The target is a WXG100 family type VII secretion target from unclassified Nocardioides, possibly a single domain of it.

Target sequence: MNIRIDPARITSGADAIASRAADMAVRRLAIERSVDSLLTGWRGDAAAAFEAQWQEWRADADRVIDGLAASTDALRCARDDLSSGDVSVGETQDRIRGRLG

Starting minibinder sequence: MSEEDIEKVAKLLGIDKEEAKEILKELEKEGLLPKSDDELDWAVAVLEQSRKILENSKDEEKVEKAFELVERIPKALA

All structures and binding effects here are computational predictions, with no experimental measurements behind them.

With L40H, predicted binding goes up. Leu40, in the binder's third helix, lies against target Trp42 and Ala46, whereas His40 keeps only the tryptophan. Binder Val44 now reaches Ala46, and binder Val63 meets target Val64, so the gain may come from a small resettling of the interface more than from histidine itself. This variant becomes the reference.

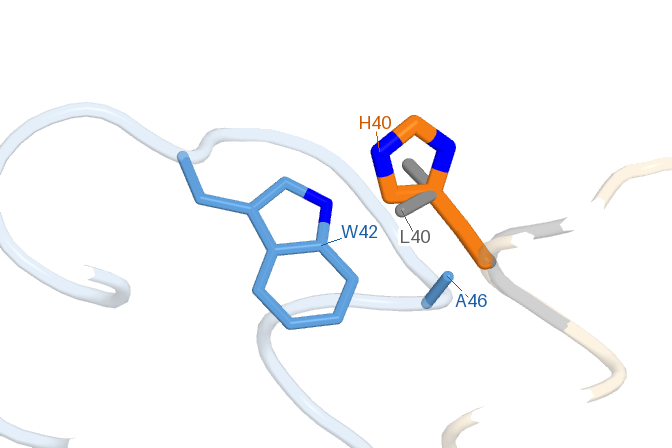
L40H beside target Trp42 and Ala46, with the old side chain gray, the new one orange and target residues blue. Only one of the repeated predictions is pictured each time, with dashes for its possible hydrogen bonds; only those that persist from model to model count as bonds in the text.

Owing to L47P and V70P, the modelled complex weakens greatly, and no reliable pose emerges. Binder Leu47 normally nestles among target Phe50, Gln53, Trp54 and Trp57, while Val70, in the fourth helix, touches Trp57. Proline can disturb a helix, and at 47 it also removes a well-placed hydrophobic side chain, but this variant cannot apportion the loss. Both substitutions are dropped.

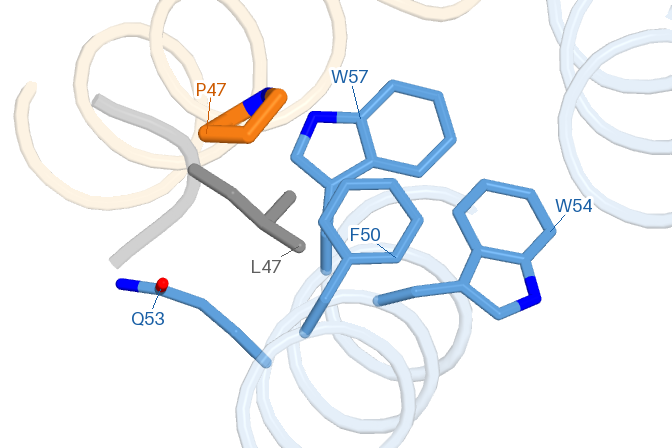
L47P with target Phe50, Gln53, Trp54 and Trp57.

The affinity of the V44I, P74W variant probably sinks below the reference. Ile44 keeps target Ala46 and Phe50 but loses Ala49. Binder Pro74 rests on target Ser34, and tryptophan there extends to Val35, Leu38 and Phe50 as well. The wider coverage does not pay, perhaps because the added bulk keeps the helices from seating closely. The reference stands.

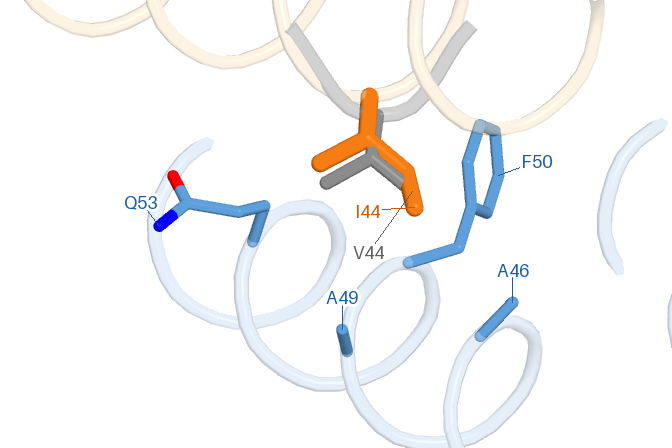
V44I with target Ala46, Ala49, Phe50 and Gln53.

With I53L, predicted binding stays put. Neither isomer at this third-helix position has a lasting contact with the target. Nearby, binder Glu48 gains a hydrogen bond to target Gln53, and binder Arg51 a salt bridge to target Asp60, with no net benefit. Ile53 is kept.

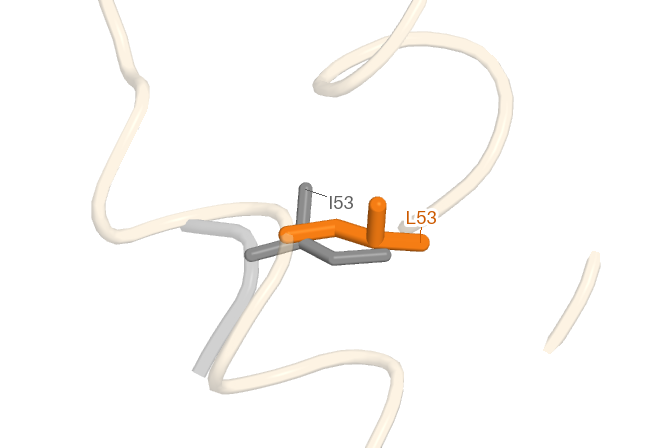
I53L, with no target residue near enough to be drawn.

Owing to L54M, V63K and L77K, the complex is predicted to weaken. Met54 retains the leucine's contacts with target Trp57, Asp60 and Ala61 and adds Val64. In the binder's fourth helix, Lys63 loses target Met24, and Lys77 holds target Leu38 but gives up Trp42. Placing charges beside these nonpolar side chains is a plausible cost, though no single substitution can be blamed. None is kept.

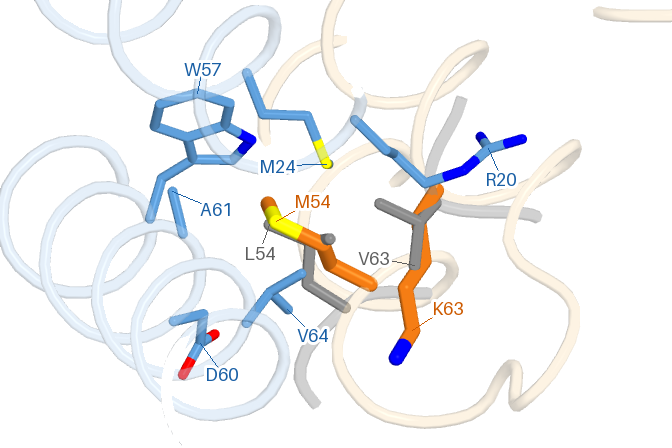
L54M and V63K with target Arg20, Met24, Trp57, Asp60, Ala61 and Val64.

The affinity of the E64Y, F67L, I73F variant probably falls far below the reference, and the binder finds no dependable placement. All these positions are in its fourth helix. Glu64 had paired with target Arg27, Phe67 had lain among Met24, Arg27, Arg28, Trp57 and Ala61, and Ile73 had touched Phe50. Removing a charge pair while reshaping the hydrophobic face may be too much together. The reference is unchanged.

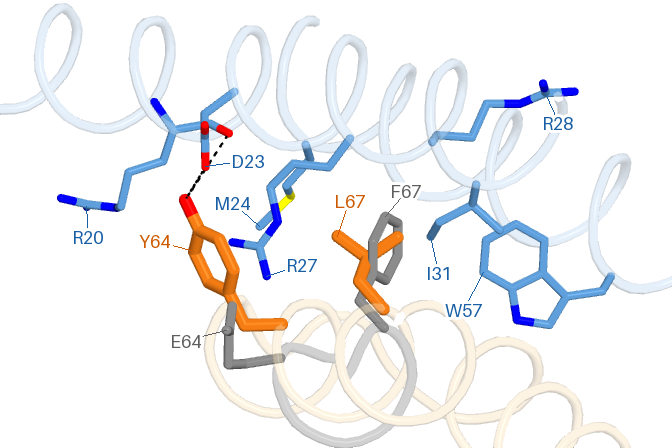
F67L and E64Y with target Arg20, Asp23, Met24, Arg27, Arg28, Ile31 and Trp57.

With A43Q, V44I and L54Y, predicted binding drops steeply, leaving no trustworthy pose. In the reference, Ala43 grazes target Phe50, Val44 covers Ala46, Ala49 and Phe50, and Leu54 sits on Trp57, Asp60 and Ala61. Each substitution enlarges a side chain on the third helix, so crowding is a reasonable guess. The variant is discarded.

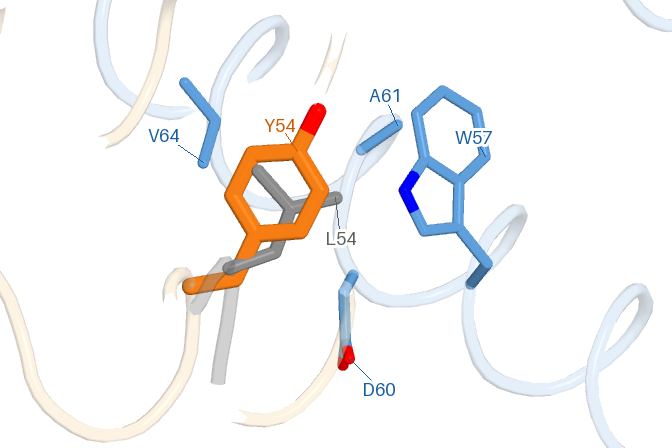
L54Y with target Trp57, Asp60, Ala61 and Val64.

After H40P, V63I and V70A, the modelled complex holds about as well as before. Pro40 still meets target Trp42, which suggests that the histidine ring is not essential. Ile63 keeps target Val64 but loses Met24, and binder Val44 slips off target Ala46. Ala70, despite its size, touches target Ile31 as well as Trp57, so a small residue seems acceptable there. These substitutions are not adopted.

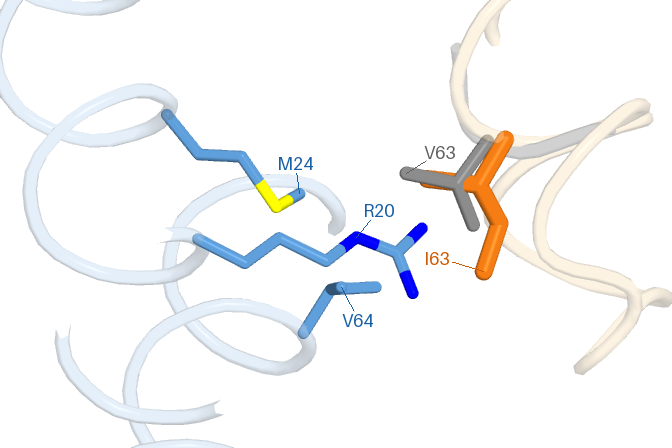
V63I with target Arg20, Met24 and Val64.

The affinity of the L47M, E48F, F67V variant probably sinks below the reference. Met47 preserves the leucine's contacts, while Phe48 only brushes target Gln53, against which Glu48 had rested. Val67 retains just Trp57 from the broad target patch that Phe67 covered, making it the likeliest cost. New salt bridges, from binder Arg51 to target Asp60 and binder Glu64 to target Arg20, do not rescue the variant, and it is set aside.

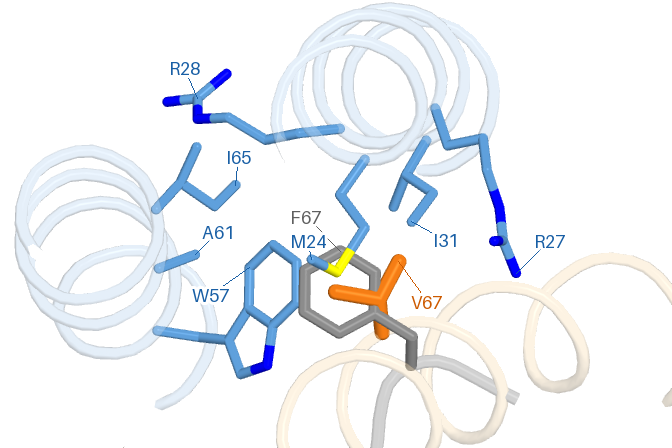
F67V with target Met24, Arg27, Arg28, Ile31, Trp57, Ala61 and Ile65.

With V44N, R51K and L54I, predicted binding stays about where it is. Asn44 trades some nonpolar contact for hydrogen bonds to target Gln53 and the backbone of Ala46 and Phe50. Lys51 forms a salt bridge with target Glu56 but gives up the arginine's hydrogen bond to Gln53 and its contact with Trp57. Ile54 keeps the leucine's partners and adds target Val64. Gains and losses may cancel, and the reference stays.

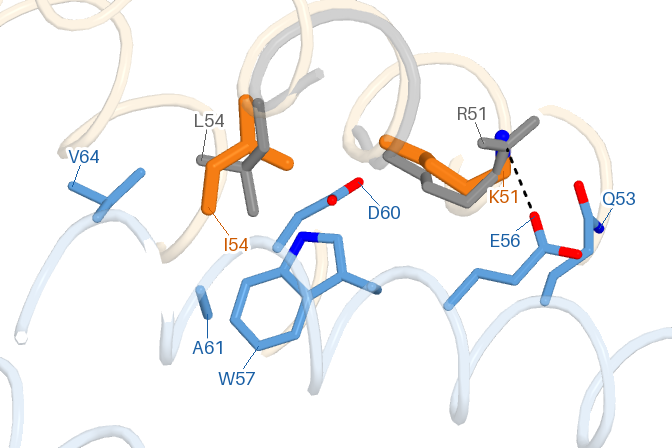
L54I and R51K with target Gln53, Glu56, Trp57, Asp60, Ala61 and Val64.

V63W leaves the predicted strength of the complex much as before. Binder Val63 touches target Met24 and Val64, and the tryptophan exchanges Met24 for Leu68. So large a change with so little effect suggests a roomy, peripheral position. Valine is retained.

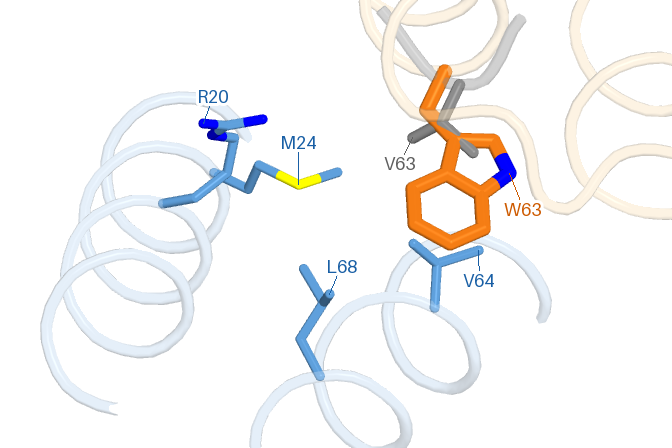
V63W with target Arg20, Met24, Val64 and Leu68.

The affinity of the S50A, E55A variant probably rises above the reference. Binder Ser50 had hydrogen-bonded to target Trp57, which Ala50 merely grazes, and position 55 scarcely reaches target Asp60 before or after. Binder Val70 gains target Trp54, while Val63 loses its target contacts. The contacts alone do not explain the gain. Alanine may steady the third helix, and removing Glu55 may ease repulsion from Asp60. Both substitutions enter the reference.

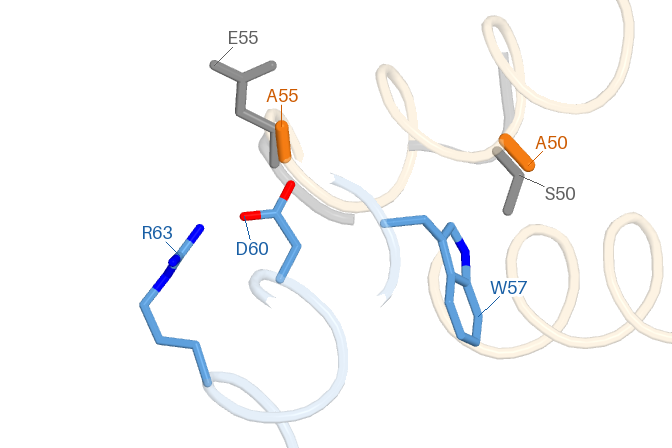
S50A and E55A with target Trp57, Asp60 and Arg63.

With L47M, V70P and A78Q, predicted binding goes up. The flexible Met47 keeps target Phe50, Gln53 and Trp54 and reaches Trp57, which Leu47 no longer contacts in the reference. Pro70 stays on Trp57 and exchanges Trp54 for target Ile31. At the binder's C-terminus, where alanine had no steady partner, Gln78 hydrogen-bonds to the backbone of target Ser34. Binder Ala66 also gains a backbone hydrogen bond to Trp57, and binder Pro74 reaches target Val35.

The credit cannot be divided, but proline is evidently tolerated at 70 in this setting, which points toward L47P as the trouble in the earlier double-proline variant. All three substitutions are carried forward.

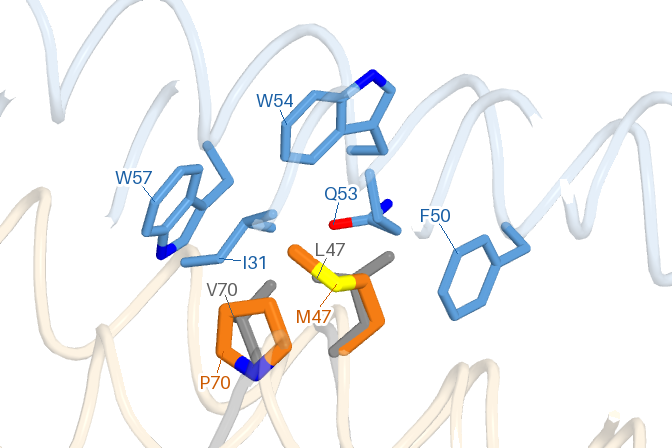
L47M and V70P with target Ile31, Phe50, Gln53, Trp54 and Trp57.

Owing to L54D and L77D, the modelled complex weakens drastically and has no credible pose. Binder Leu54 had covered target Trp57, Asp60, Ala61 and Val64, and Leu77 had covered Leu38 and Trp42. Aspartate is short, charged and costly to bury, and at 54 it would also face the like charge of Asp60. Both leucines stay.

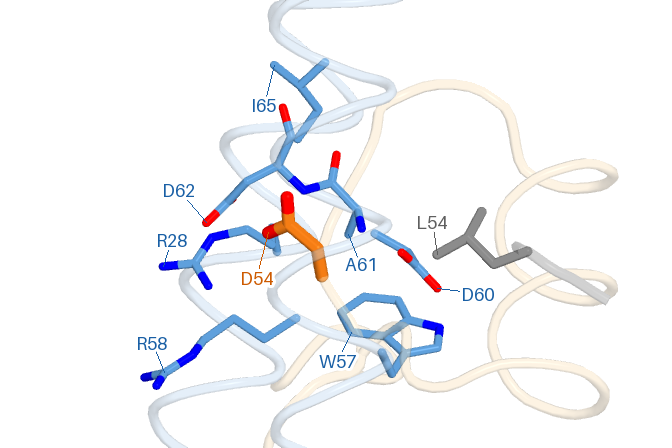
L54D, with the variant laid onto the earlier design's pose, near target Arg28, Trp57, Arg58, Asp60, Ala61, Asp62 and Ile65.

The affinity of the E64Q, A66L, F67Y variant probably sinks far below the reference. Neutral Gln64 loses the salt bridge to target Arg27 and only skims Arg20. Leu66 has no stable target contact, so the backbone hydrogen bond to Trp57 is gone. Tyr67 keeps most of the phenylalanine's partners, loses target Arg28 and hydrogen-bonds to the backbone of Met24. That bond apparently cannot make up for the losses, and the variant is dropped.

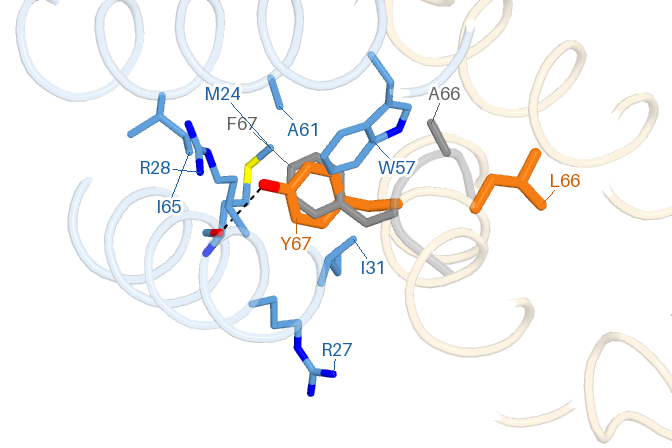
F67Y and A66L with target Met24, Arg27, Arg28, Ile31, Trp57, Ala61 and Ile65.

With E48R, R51L and E71A, predicted binding goes down. Arg48 rests on target Gln53 as the glutamate did. Leu51 still lies against target Glu56 and Trp57 but cannot make the arginine's hydrogen bond to Gln53, and Ala71 keeps target Ile31 but forfeits a salt bridge to Arg27. Binder Leu54 also loses target Val64. The missing polar links are a plausible cause. The reference remains.

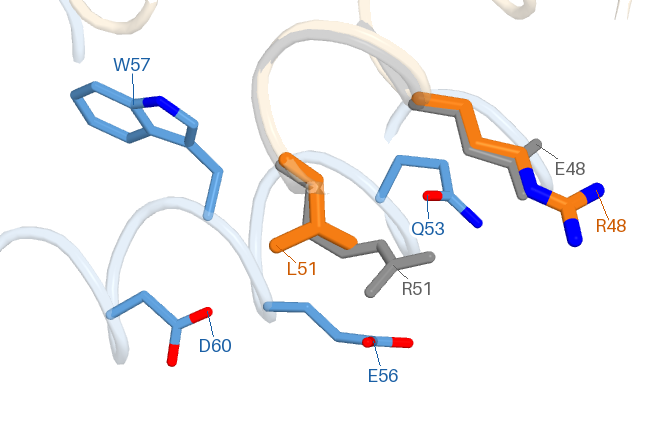
R51L and E48R with target Gln53, Glu56, Trp57 and Asp60.

Owing to E64M, F67L and Q78R, the complex is predicted to weaken sharply. Met64 lies against target Arg20 in place of the salt bridge to Arg27. Leu67 keeps target Met24, Trp57 and Ala61 and adds Ile65, but leaves Arg27 and Arg28. Arg78 loses the hydrogen bond to target Ser34. Although binder Glu68 picks up Arg27, Pro70 loses target Ile31 and Leu54 loses Val64, suggesting that the binder has shifted. Nothing is retained.

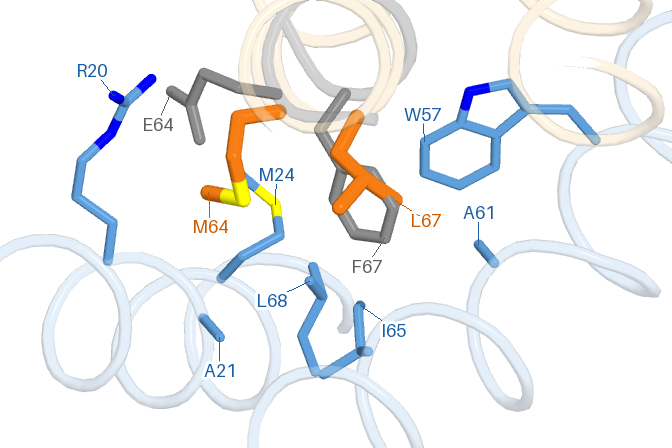
F67L and E64M, with the old binder laid onto the new pose, near target Arg20, Ala21, Met24, Trp57, Ala61, Ile65 and Leu68.

The affinity of the E64D, F67I variant probably stays level with the reference. Asp64 still makes a salt bridge, now to target Arg20 instead of Arg27. Ile67 holds target Met24, Arg27 and Trp57 while losing Arg28 and Ala61. Position 67 therefore need not be aromatic. The contrast with the Tyr64, Gln64 and Met64 variants suggests that negative charge at 64 matters, though each had other substitutions too. Glu64 and Phe67 stay.

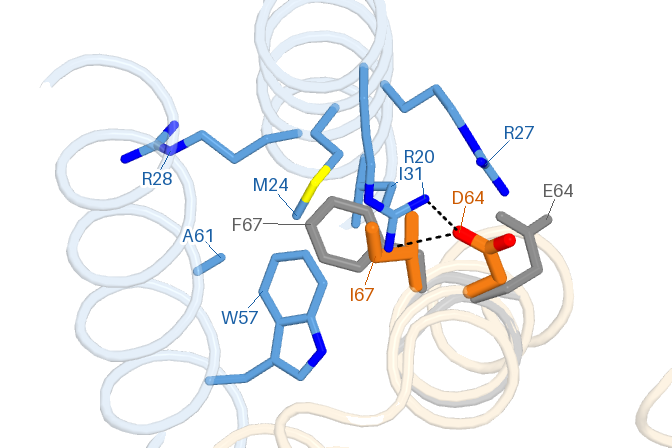
F67I and E64D with target Arg20, Met24, Arg27, Arg28, Ile31, Trp57 and Ala61.

With V44S, M47V and P70L, predicted binding goes down. Ser44 hydrogen-bonds to the backbone of target Ala46 but abandons the valine's nonpolar contacts. The shorter Val47 keeps target Phe50 and Gln53 and reaches neither Trp54 nor Trp57. Leu70 adds Trp54 to the proline's Ile31 and Trp57, yet binder Ala43 loses target Phe50 and Leu54 loses Val64. Thinner packing along the third helix probably outweighs that addition, and the variant is not kept.

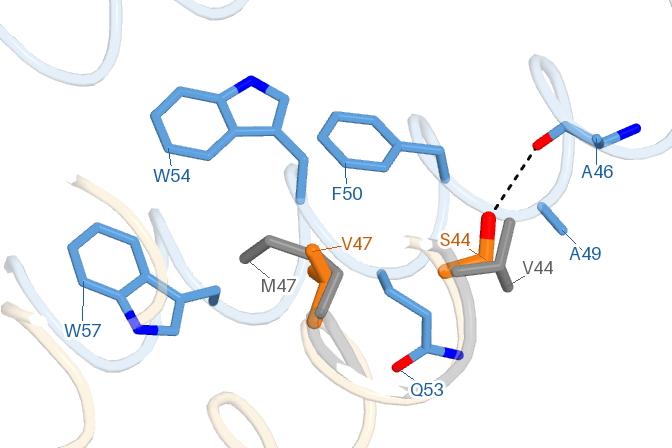
M47V and V44S with target Ala46, Ala49, Phe50, Gln53, Trp54 and Trp57.

The best design overall carries L40H, L47M, S50A, E55A, V70P and A78Q. It is predicted to bind far better than the starting design, with a confidently modelled interface.

Final sequence: MSEEDIEKVAKLLGIDKEEAKEILKELEKEGLLPKSDDEHDWAVAVMEQARKILANSKDEEKVEKAFELPERIPKALQ

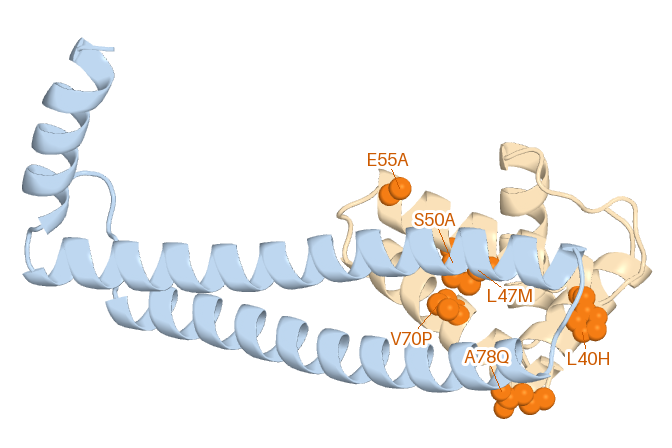
The whole final complex, with the target pale blue, the binder pale orange and side chains that differ from the start as orange spheres.

The predictions favor a binder whose third and fourth helices cover the target's hydrophobic face around Phe50, Trp54 and Trp57. On the binder, that means methionine or leucine at 47, leucine or a similar aliphatic residue at 54, and phenylalanine at 67, where isoleucine also serves alongside Asp64. Leu77 covers target Leu38 and Trp42, with His40 also against that tryptophan. Compact side chains suit binder positions 43, 44, 70 and 74, and the alanine pair at 50 and 55 is favored, while 53 and 63 appear permissive.

Around this core, the predictions favor acidic residues at binder positions 64 and 71 facing target Arg27 or, for 64, Arg20. They also favor arginine or lysine at 51 near target Gln53 and Glu56, and Gln78 reaching the Ser34 backbone. Variants fare worse when they put proline or valine at 47, valine or leucine at 67, charge on the leucine sites 54 and 77, neutral residues at 64, or added bulk at 43, 66 or 74. Most of these preferences come from combined substitutions, so they are firmer as a pattern than as verdicts on single residues.